# Fitting a minibinder to the flank of adenylate kinase

On one side of adenylate kinase from Bacillales, helices, a stretch of strand and neighbouring loops form a surface where charged and polar side chains mingle with hydrophobic ones. The binder considered here is a 70-residue miniprotein made of two helices joined by a loop.

Target sequence: MNIVLVSEAASGKDFTSDILTNLYGYTRYAFADEVKEVAARLFPDKYNEIIKDRKLLQEIGTKMREIDPEVWIKTLFRKIDSVKELNYKGGYAQEVIVVTDCRLPNEYEALKKAGYTFIRIVADEDVRKQRMIDRGDIFTDDDLKHHTESFYDTFECDYVIENNETEDELKSEVDRVFNAMKHKES

Starting binder: DEREREERERERYFQIRILRQMIQALQHNLYNLERSADAGSPEIQERIRLLELMIKFKQEMLRELQAELQ

A model of the two together, with the target as the first chain:
Amino acid sequence: MNIVLVSEAASGKDFTSDILTNLYGYTRYAFADEVKEVAARLFPDKYNEIIKDRKLLQEIGTKMREIDPEVWIKTLFRKIDSVKELNYKGGYAQEVIVVTDCRLPNEYEALKKAGYTFIRIVADEDVRKQRMIDRGDIFTDDDLKHHTESFYDTFECDYVIENNETEDELKSEVDRVFNAMKHKES
Amino acid sequence: DEREREERERERYFQIRILRQMIQALQHNLYNLERSADAGSPEIQERIRLLELMIKFKQEMLRELQAELQ
């Protein structure tokens, strides 16, 4: 069962992804990783293992979407399809996939059409703010505003996981949702 | 024929790049799992064994693709 994780900042999406990959055998994909590969290949002096020019990533992402609004979707799906072919030829099991950075309506529609299950990770605003402070994150009201300009609230999700408590409780919530997904597939 | 050879070679380079990324991700997962608090449980040990097998097989596939380019 392939899934998409949707969340606001500091809701625990990264930790949930780690649970899925480490304990449930999921393979993580992200649209942003495709942008990073282009950046590293075409602009190695600005994006490499040492230098992470975030403005360059934003410009590459935006400018290529101006040429083809579906370019990053097509690129990610080609990568996924090539991995499916490699596993088939090698006689290995197919991947179960988690996509972690669905943000745009056409990304949502493409993943929904492909049969991905959408899971929303939610945490209370005060919990999220405290987590940012505890990590030493620096943010402004403008940073919070930019996050709310995403299409996050418009996505219909099949399951919701609340992450206001401990890591062990989050693991239990992931297990509950995973088992619910398996029963529906049966 | 020469165009077909170039296209096959390009596909092999693409597949090699993807395999390296997959191996790296699996190695990262394995590293984290081995250092987790739950590492001693039978369930986690079985996951570790499966990850080690997956890494081994993908490394073998990578070596085969690289040899085809020689």
């Amino acid at each position: 069962m392939n899934i998409v994780l949707v969340s606001e900042a500091a809701s625990g999406k990264d930790f949930t992804s780690d649970i899925l990959t480490n304990l449930y055998g999921y393979t993580r994909y992200a649209f942003a990783d495709e942008v990073k590969e282009v950046a590293a290949r075409l602009f190695p002096d600005k994006y490499n293992e040492i230098i992470k020019d975030r403005k360059l990533l934003q410009e590459i992402g935006t400018k290529m979407r101006e040429i083809d609004p579906e370019v990053w979707i097509k690129t990610l799906f080609r990568k996924i399809d090539s991995v499916k072919e490699l596993n088939y030829k090698g006689g290995y099991a197919q991947e179960v996939i988690v996509v972690t950075d669905c943000r745009l309506p056409n990304e949502y529609e493409a993943l929904k059409k492909a049969g991905y299950t959408f899971i929303r990770i939610v945490a209370d605003e005060d919990v999220r703010k405290q987590r940012m402070i505890d990590r030493g994150d620096i943010f402004t009201d403008d940073d919070l505003k930019h996050h709310t300009e995403s299409f996050y609230d418009t996505f219909e999700c099949d399951y919701v996981i609340e992450n206001n408590e401990t890591e062990d409780e989050l693991k239990s919530e992931v297990d509950r949702v995973f088992n619910a997904m398996k029963h529906k597939e049966s | 024929d020469e165009r077909e050879r170039e296209e096959r070679e390009r596909e092999r380079y693409f597949q090699i790049r993807i395999l390296r990324q997959m191996i790296q991700a699996l190695q990262h997962n394995l590293y984290n799992l081995e250092r987790s608090a739950d590492a001693g449980s039978p369930e986690i040990q079985e996951r570790i064994r499966l990850l080690e097998l997956m890494i081994k097989f993908k490394q073998e596939m990578l070596r085969e693709l690289q040899a085809e380019l020689q």

Every structure and binding effect described here is a computational prediction, with nothing measured. Each mutant is compared with the parent sequence, meaning the best design up to that point. The starting binder has no reliable predicted position on the target.

## F57K

With F57K, the binder is expected to bind about as tightly as before. Lys57, in its second helix, lies against the target's Tyr92, but the parent offers no dependable pose for comparison. The mutation is not kept.

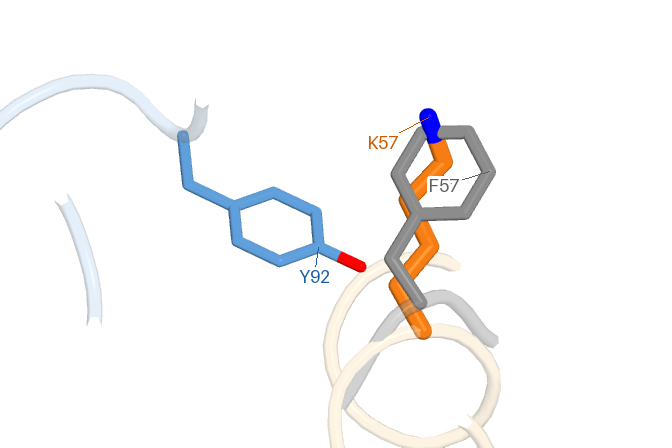
F57K beside target Tyr92, with the old side chain in gray, the new one in orange and target residues in blue. The close-ups each come from a single predicted structure, whose polar contacts are dashed; the text goes by what most predictions agree on, which may be fewer bonds.

## L33D + D38E + R47K + M61F

This mutant is predicted to associate less readily than the parent sequence. Neither settles into a trustworthy pose, so contacts cannot explain the drop, and all four mutations are discarded.

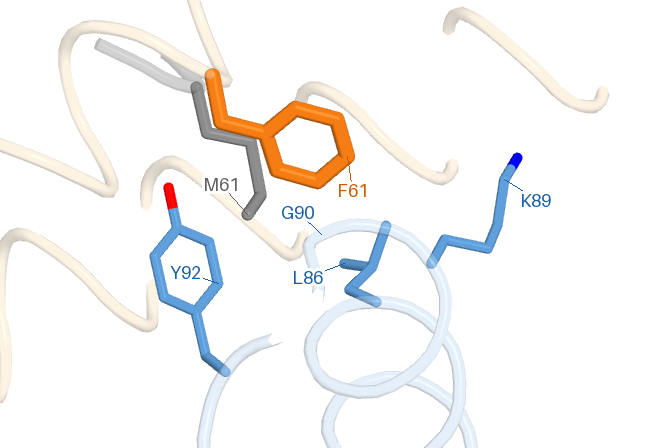
M61F with target Leu86, Lys89, Gly90 and Tyr92.

## Q21I + M22R + R47S + K58L

Here the prediction is for looser binding. The placement remains uncertain, no single mutation can be blamed, and the parent sequence stays.

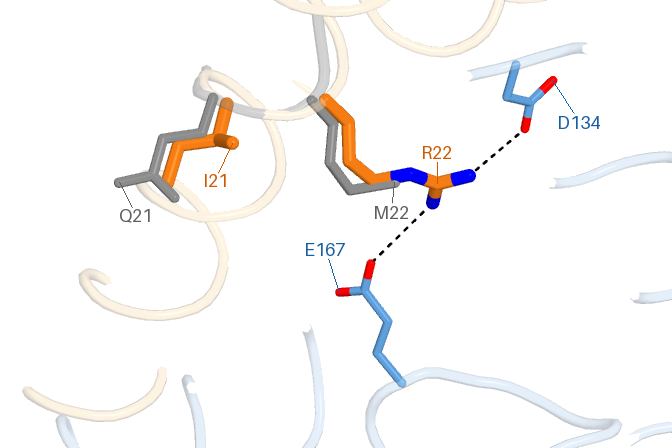
M22R and Q21I near target Asp134 and Glu167, with the old binder laid onto the new pose.

## F57V

The modelled interaction of F57V keeps roughly the strength of the parent's. Trading the aromatic ring for a small branched side chain leaves the pose unresolved, so we learn little about this position. Phe57 remains.

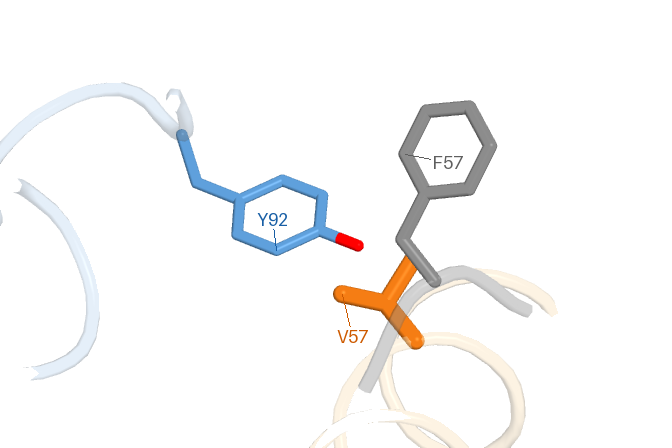
F57V next to target Tyr92.

## M54R

With M54R, the binder is expected to bind more tightly. It now takes up a defined position, with Arg54 of the second helix hydrogen bonding to Thr27 on a target strand. Arginine has the reach of methionine but ends in hydrogen-bond donors, which plausibly helps fix the helix against a polar patch. This mutant becomes the parent sequence.

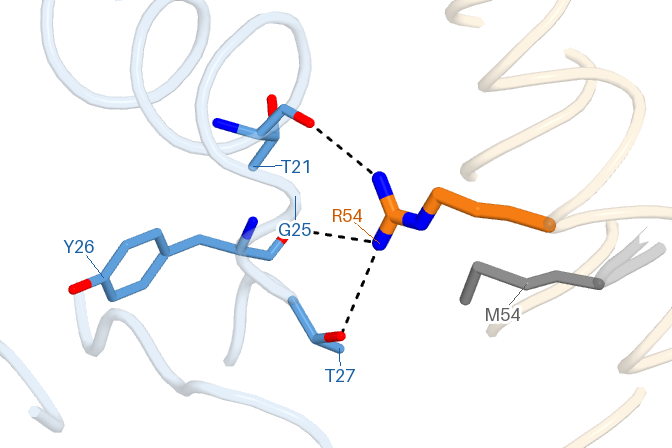
M54R with target Thr21, Gly25, Tyr26 and Thr27.

## R12Y + Q21L + F57L + E64M

This mutant is predicted to associate far less readily, and its pose becomes unreliable. In the parent, binder Gln21 rests against target Glu37 and Phe57 against Tyr92, while Glu64 only grazes Tyr92 and Arg12 has no consistent partner. Losing the polar amide or the aromatic ring could matter, but the effects cannot be separated. None of the mutations is kept.

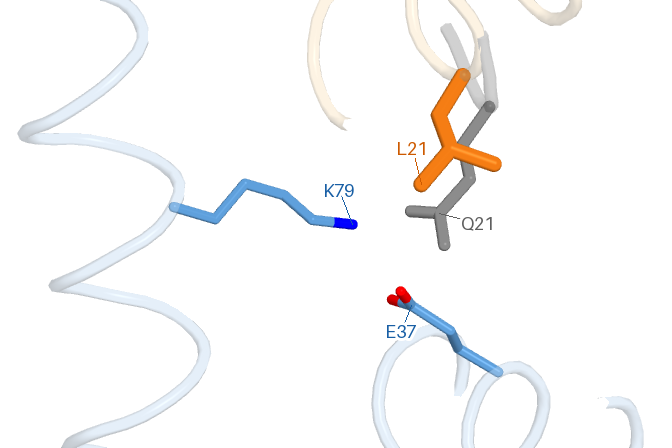
Q21L with target Glu37 and Lys79.

## R54L

R54L is predicted to bind the target more loosely. Leucine cannot make the hydrogen bond to target Thr27 and merely brushes Tyr92.

The wider interface shifts too. The binder gains salt bridges from Arg17 to target Glu37 and from Asp38 to Lys171, plus a hydrogen bond from Lys58 to Asn87. It loses the hydrogen bond from Glu11 to Ser82, along with the contacts of Phe14 with Lys79 and Arg47 with Leu23. Since methionine and leucine both trail arginine, position 54 seems to need a polar tip. Arg54 stays.

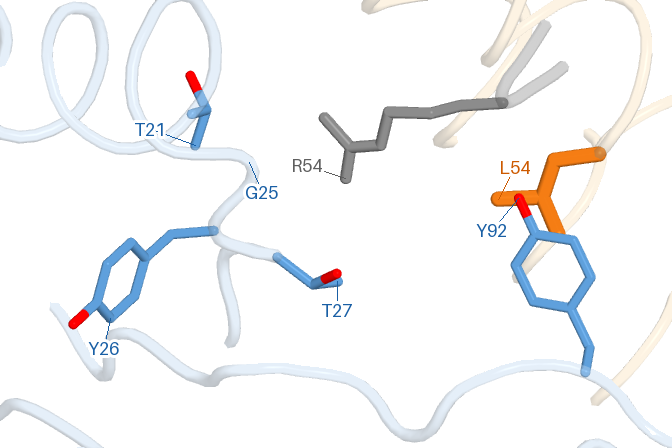
R54L with target Thr21, Gly25, Tyr26, Thr27 and Tyr92.

## M22R

The modelled interaction of M22R loses a great deal of strength. Met22, in the binder's first helix, sits against target Val83, and with arginine there the binder can no longer be placed reliably. A charged group is probably costly in this hydrophobic spot, so methionine is retained.

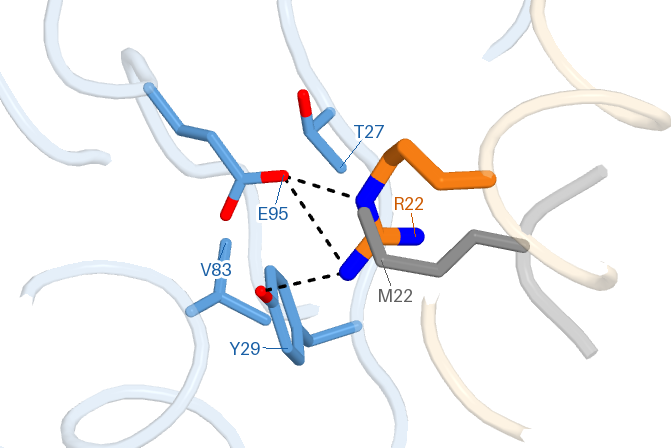
M22R with target Thr27, Tyr29, Val83 and Glu95.

## F14A

With F14A, the binder is expected to bind about as tightly as its parent. Phe14, in the first helix, lies across target Arg78, Lys79 and Ser82, whereas alanine makes no lasting contact. A close approach between binder Arg17 and target Arg41, both positive, also disappears. That relief may offset the lost packing, or the ring may simply contribute little. The parent sequence is unchanged.

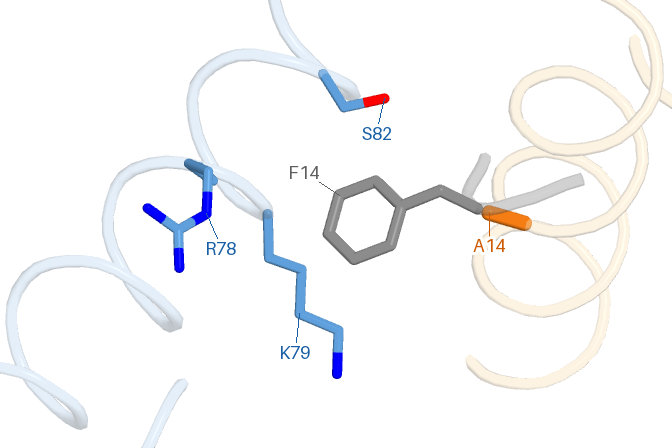
F14A with target Arg78, Lys79 and Ser82.

## F14L + L19F + R54E + E64L

This mutant is predicted to associate far less readily and has no dependable pose. It alters the binder residues that meet target Arg78, Lys79 and Ser82 (Phe14), Leu86 (Leu19), Thr27 (Arg54) and, faintly, Tyr92 (Glu64). Reversing the charge at position 54 is a reasonable suspect given R54L, though it is not tested alone. The set is dropped.

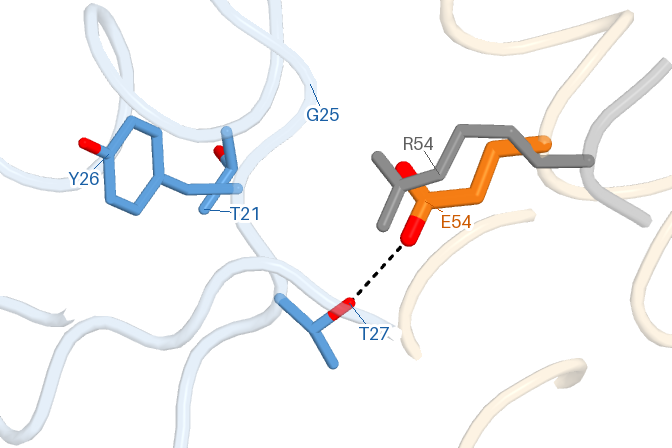
R54E with target Thr21, Gly25, Tyr26 and Thr27.

## F14Y

For F14Y, the prediction is tighter binding. The ring still lies against target Arg78 and Lys79, though no longer Ser82, and binder Arg17 gains a salt bridge with target Glu37. Tyrosine offers a flat face to the long stems of arginine and lysine, while its hydroxyl may suit these polar surroundings better than bare phenylalanine does. The benefit could also be indirect, through the new salt bridge. Tyr14 joins the parent sequence.

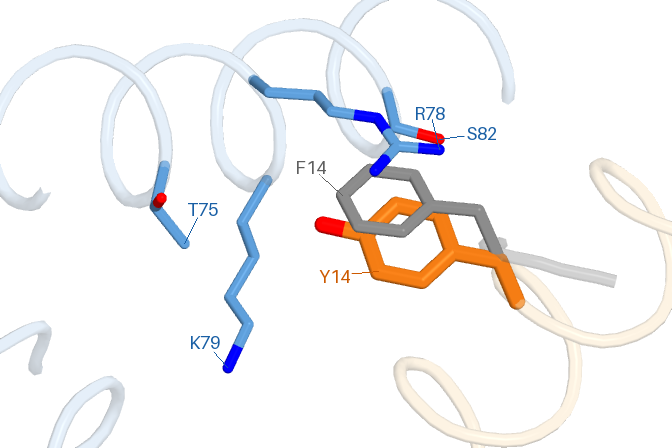
F14Y with target Thr75, Arg78, Lys79 and Ser82.

## A25Q + N29S + K58Y + E60R

The modelled interaction of this mutant gains strength over the parent's. Binder Ala25 had no regular partner, but Gln25 reaches the backbone of target Arg28 with a hydrogen bond. Tyr58 gives up the lysine's salt bridge with target Glu95 to lean on Asn87 and hydrogen bond to it. Ser29 and Arg60 make no persistent contacts, where their predecessors made only faint ones.

Elsewhere, binder Gln21 rests on target Glu37 and hydrogen bonds to Lys79, and Met22 meets Tyr29. The hydrogen bonds from binder Glu11 and Gln15 to Ser82 go, as does Arg17's salt bridge with Glu37. Gln25 and Tyr58 look the likeliest contributors, but neither is isolated. All four mutations are carried forward.

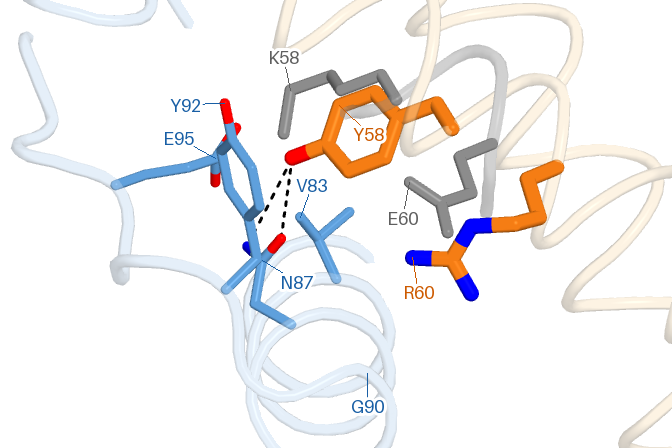
K58Y and E60R with target Val83, Asn87, Gly90, Tyr92 and Glu95.

## R17I + L19F + M22K + E43N

With these mutations, the binder is expected to bind far less tightly, and its placement becomes uncertain. R17I removes a positive charge near target Arg41, which might seem helpful, and Glu43 had only skimmed target Leu23. However, L19F enlarges the side chain facing Leu86, and M22K puts a charge where methionine met Tyr29 and Val83. The latter echoes M22R, without proving it the cause. The parent sequence stands.

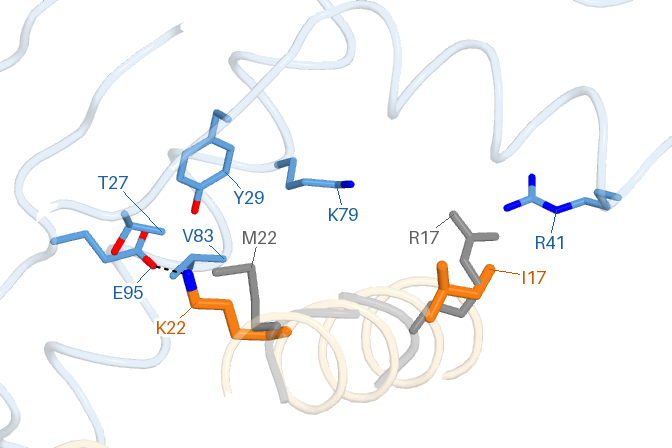
M22K and R17I with target Thr27, Tyr29, Arg41, Lys79, Val83 and Glu95.

## L50W

L50W is predicted to associate less readily than the parent. Like the leucine it replaces in the second helix, tryptophan makes only glancing contact with target Tyr92. Meanwhile binder Arg54, a turn away, loses the hydrogen bond it now makes to Asn87 and the one from its own backbone to Tyr92. The bulky ring appears to disturb its neighbour while adding little, and Leu50 is kept.

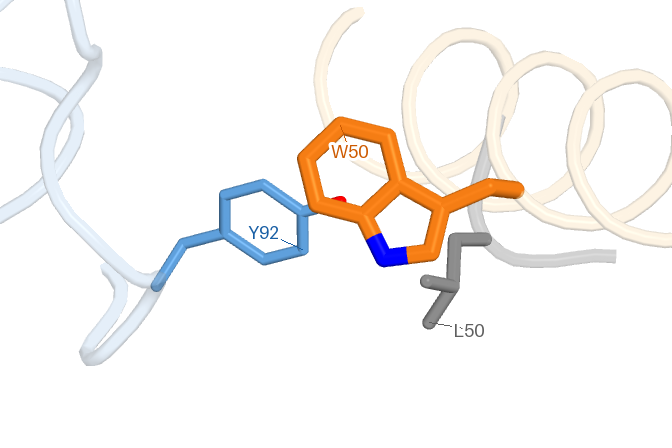
L50W beside target Tyr92.

## R3E

R3E is predicted to bind about as well as the parent sequence. Position 3, near the start of the first helix, does not engage the target with either charge. Binder Gln15 loses its contact with target Leu86 and Asp38 its salt bridge with Lys171, at no clear cost. The mutation is not adopted.

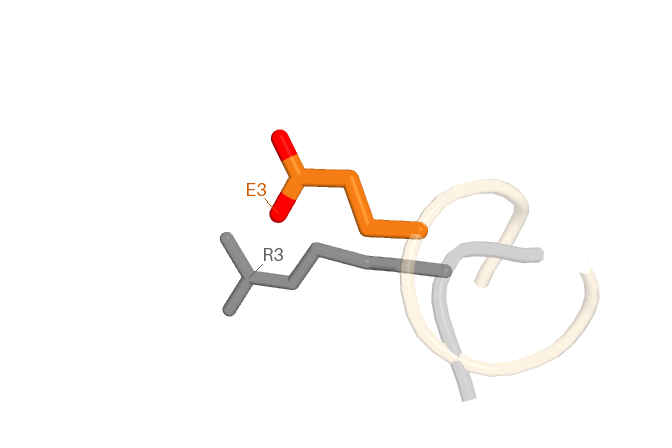
R3E, with no target residue close enough to be drawn.

## I18H + L33A + F57L + R60T

The modelled interaction of this mutant loses much of its strength, along with a reliable pose. In the parent, binder Ile18 sits against target Lys79, Leu33 against Asn22, and Phe57 across Asn87, Gly90 and Tyr92, while Arg60 has no steady partner. Making these packing residues smaller or more polar together plausibly removes too much support, though their shares are unknown. The mutant is set aside.

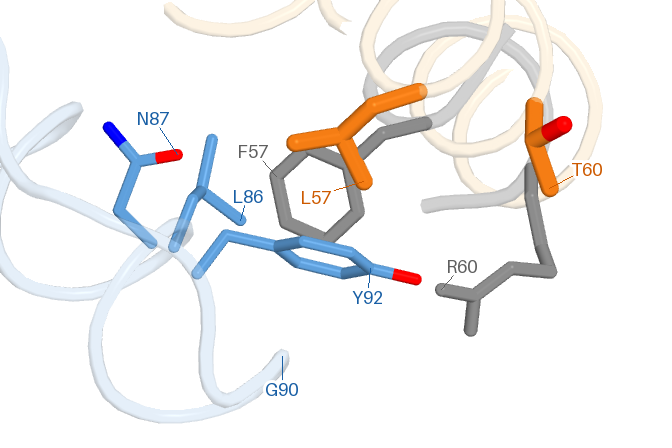
F57L and R60T with target Leu86, Asn87, Gly90 and Tyr92.

## Y14R

With Y14R, the binder is expected to bind less tightly. In the current parent, Tyr14 lies against target Arg78 and Ser82 and hydrogen bonds to the backbone of Lys79. Arginine still meets Arg78 and hydrogen bonds to Ser82, but the backbone bond is gone, as is binder Arg47's contact with target Asn22. Bringing a positive charge next to Arg78 and Lys79 probably adds to the cost. Tyr14 stays.

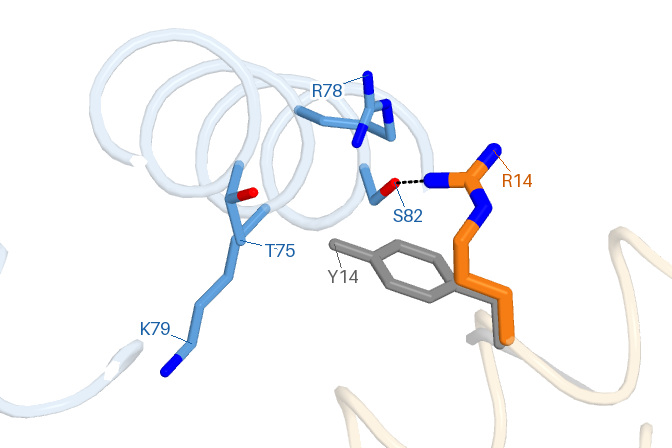
Y14R with target Thr75, Arg78, Lys79 and Ser82.

## What this target wants from a binder

The best design carries F14Y + A25Q + N29S + M54R + K58Y + E60R. It is predicted to bind far better than the starting binder, with a confidently modelled interface.

Final binder: DEREREERERERYYQIRILRQMIQQLQHSLYNLERSADAGSPEIQERIRLLELRIKFYQRMLRELQAELQ

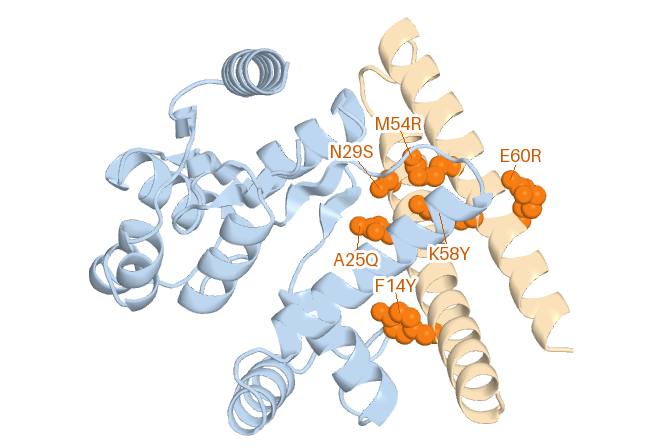
The final complex, with the target in pale blue, the binder in pale orange and the side chains that differ from the start as orange spheres.

On the binder's first helix, the predictions favor tyrosine at position 14, where a ring can lie against target Arg78 and a hydrogen bond can reach the Lys79 backbone. They also favor keeping hydrophobic Met22 against Tyr29 and Val83. Binder Ile18, Leu19 and Leu33 add packing, and Gln21 and Gln25 add hydrogen bonds, but these were changed only in groups. Binder Glu11 and, in the loop, Asp38 pair with target Arg78 and Lys171.

On the second helix, the predictions favor a long hydrogen-bond donor at position 54, with arginine engaging target Asn87, Tyr92 and the Ala93 backbone. Aromatic Phe57 and Tyr58 cover the same region around Asn87, although their individual value is less certain.

The computed results argue against positive charge at binder positions 14 and 22, purely hydrophobic replacements for Arg54, and a bulky ring at position 50. Overall, they favor hydrophobic packing around target Val83 and Leu86, flanked by side chains that can both lie against the polar surface and hydrogen bond to it.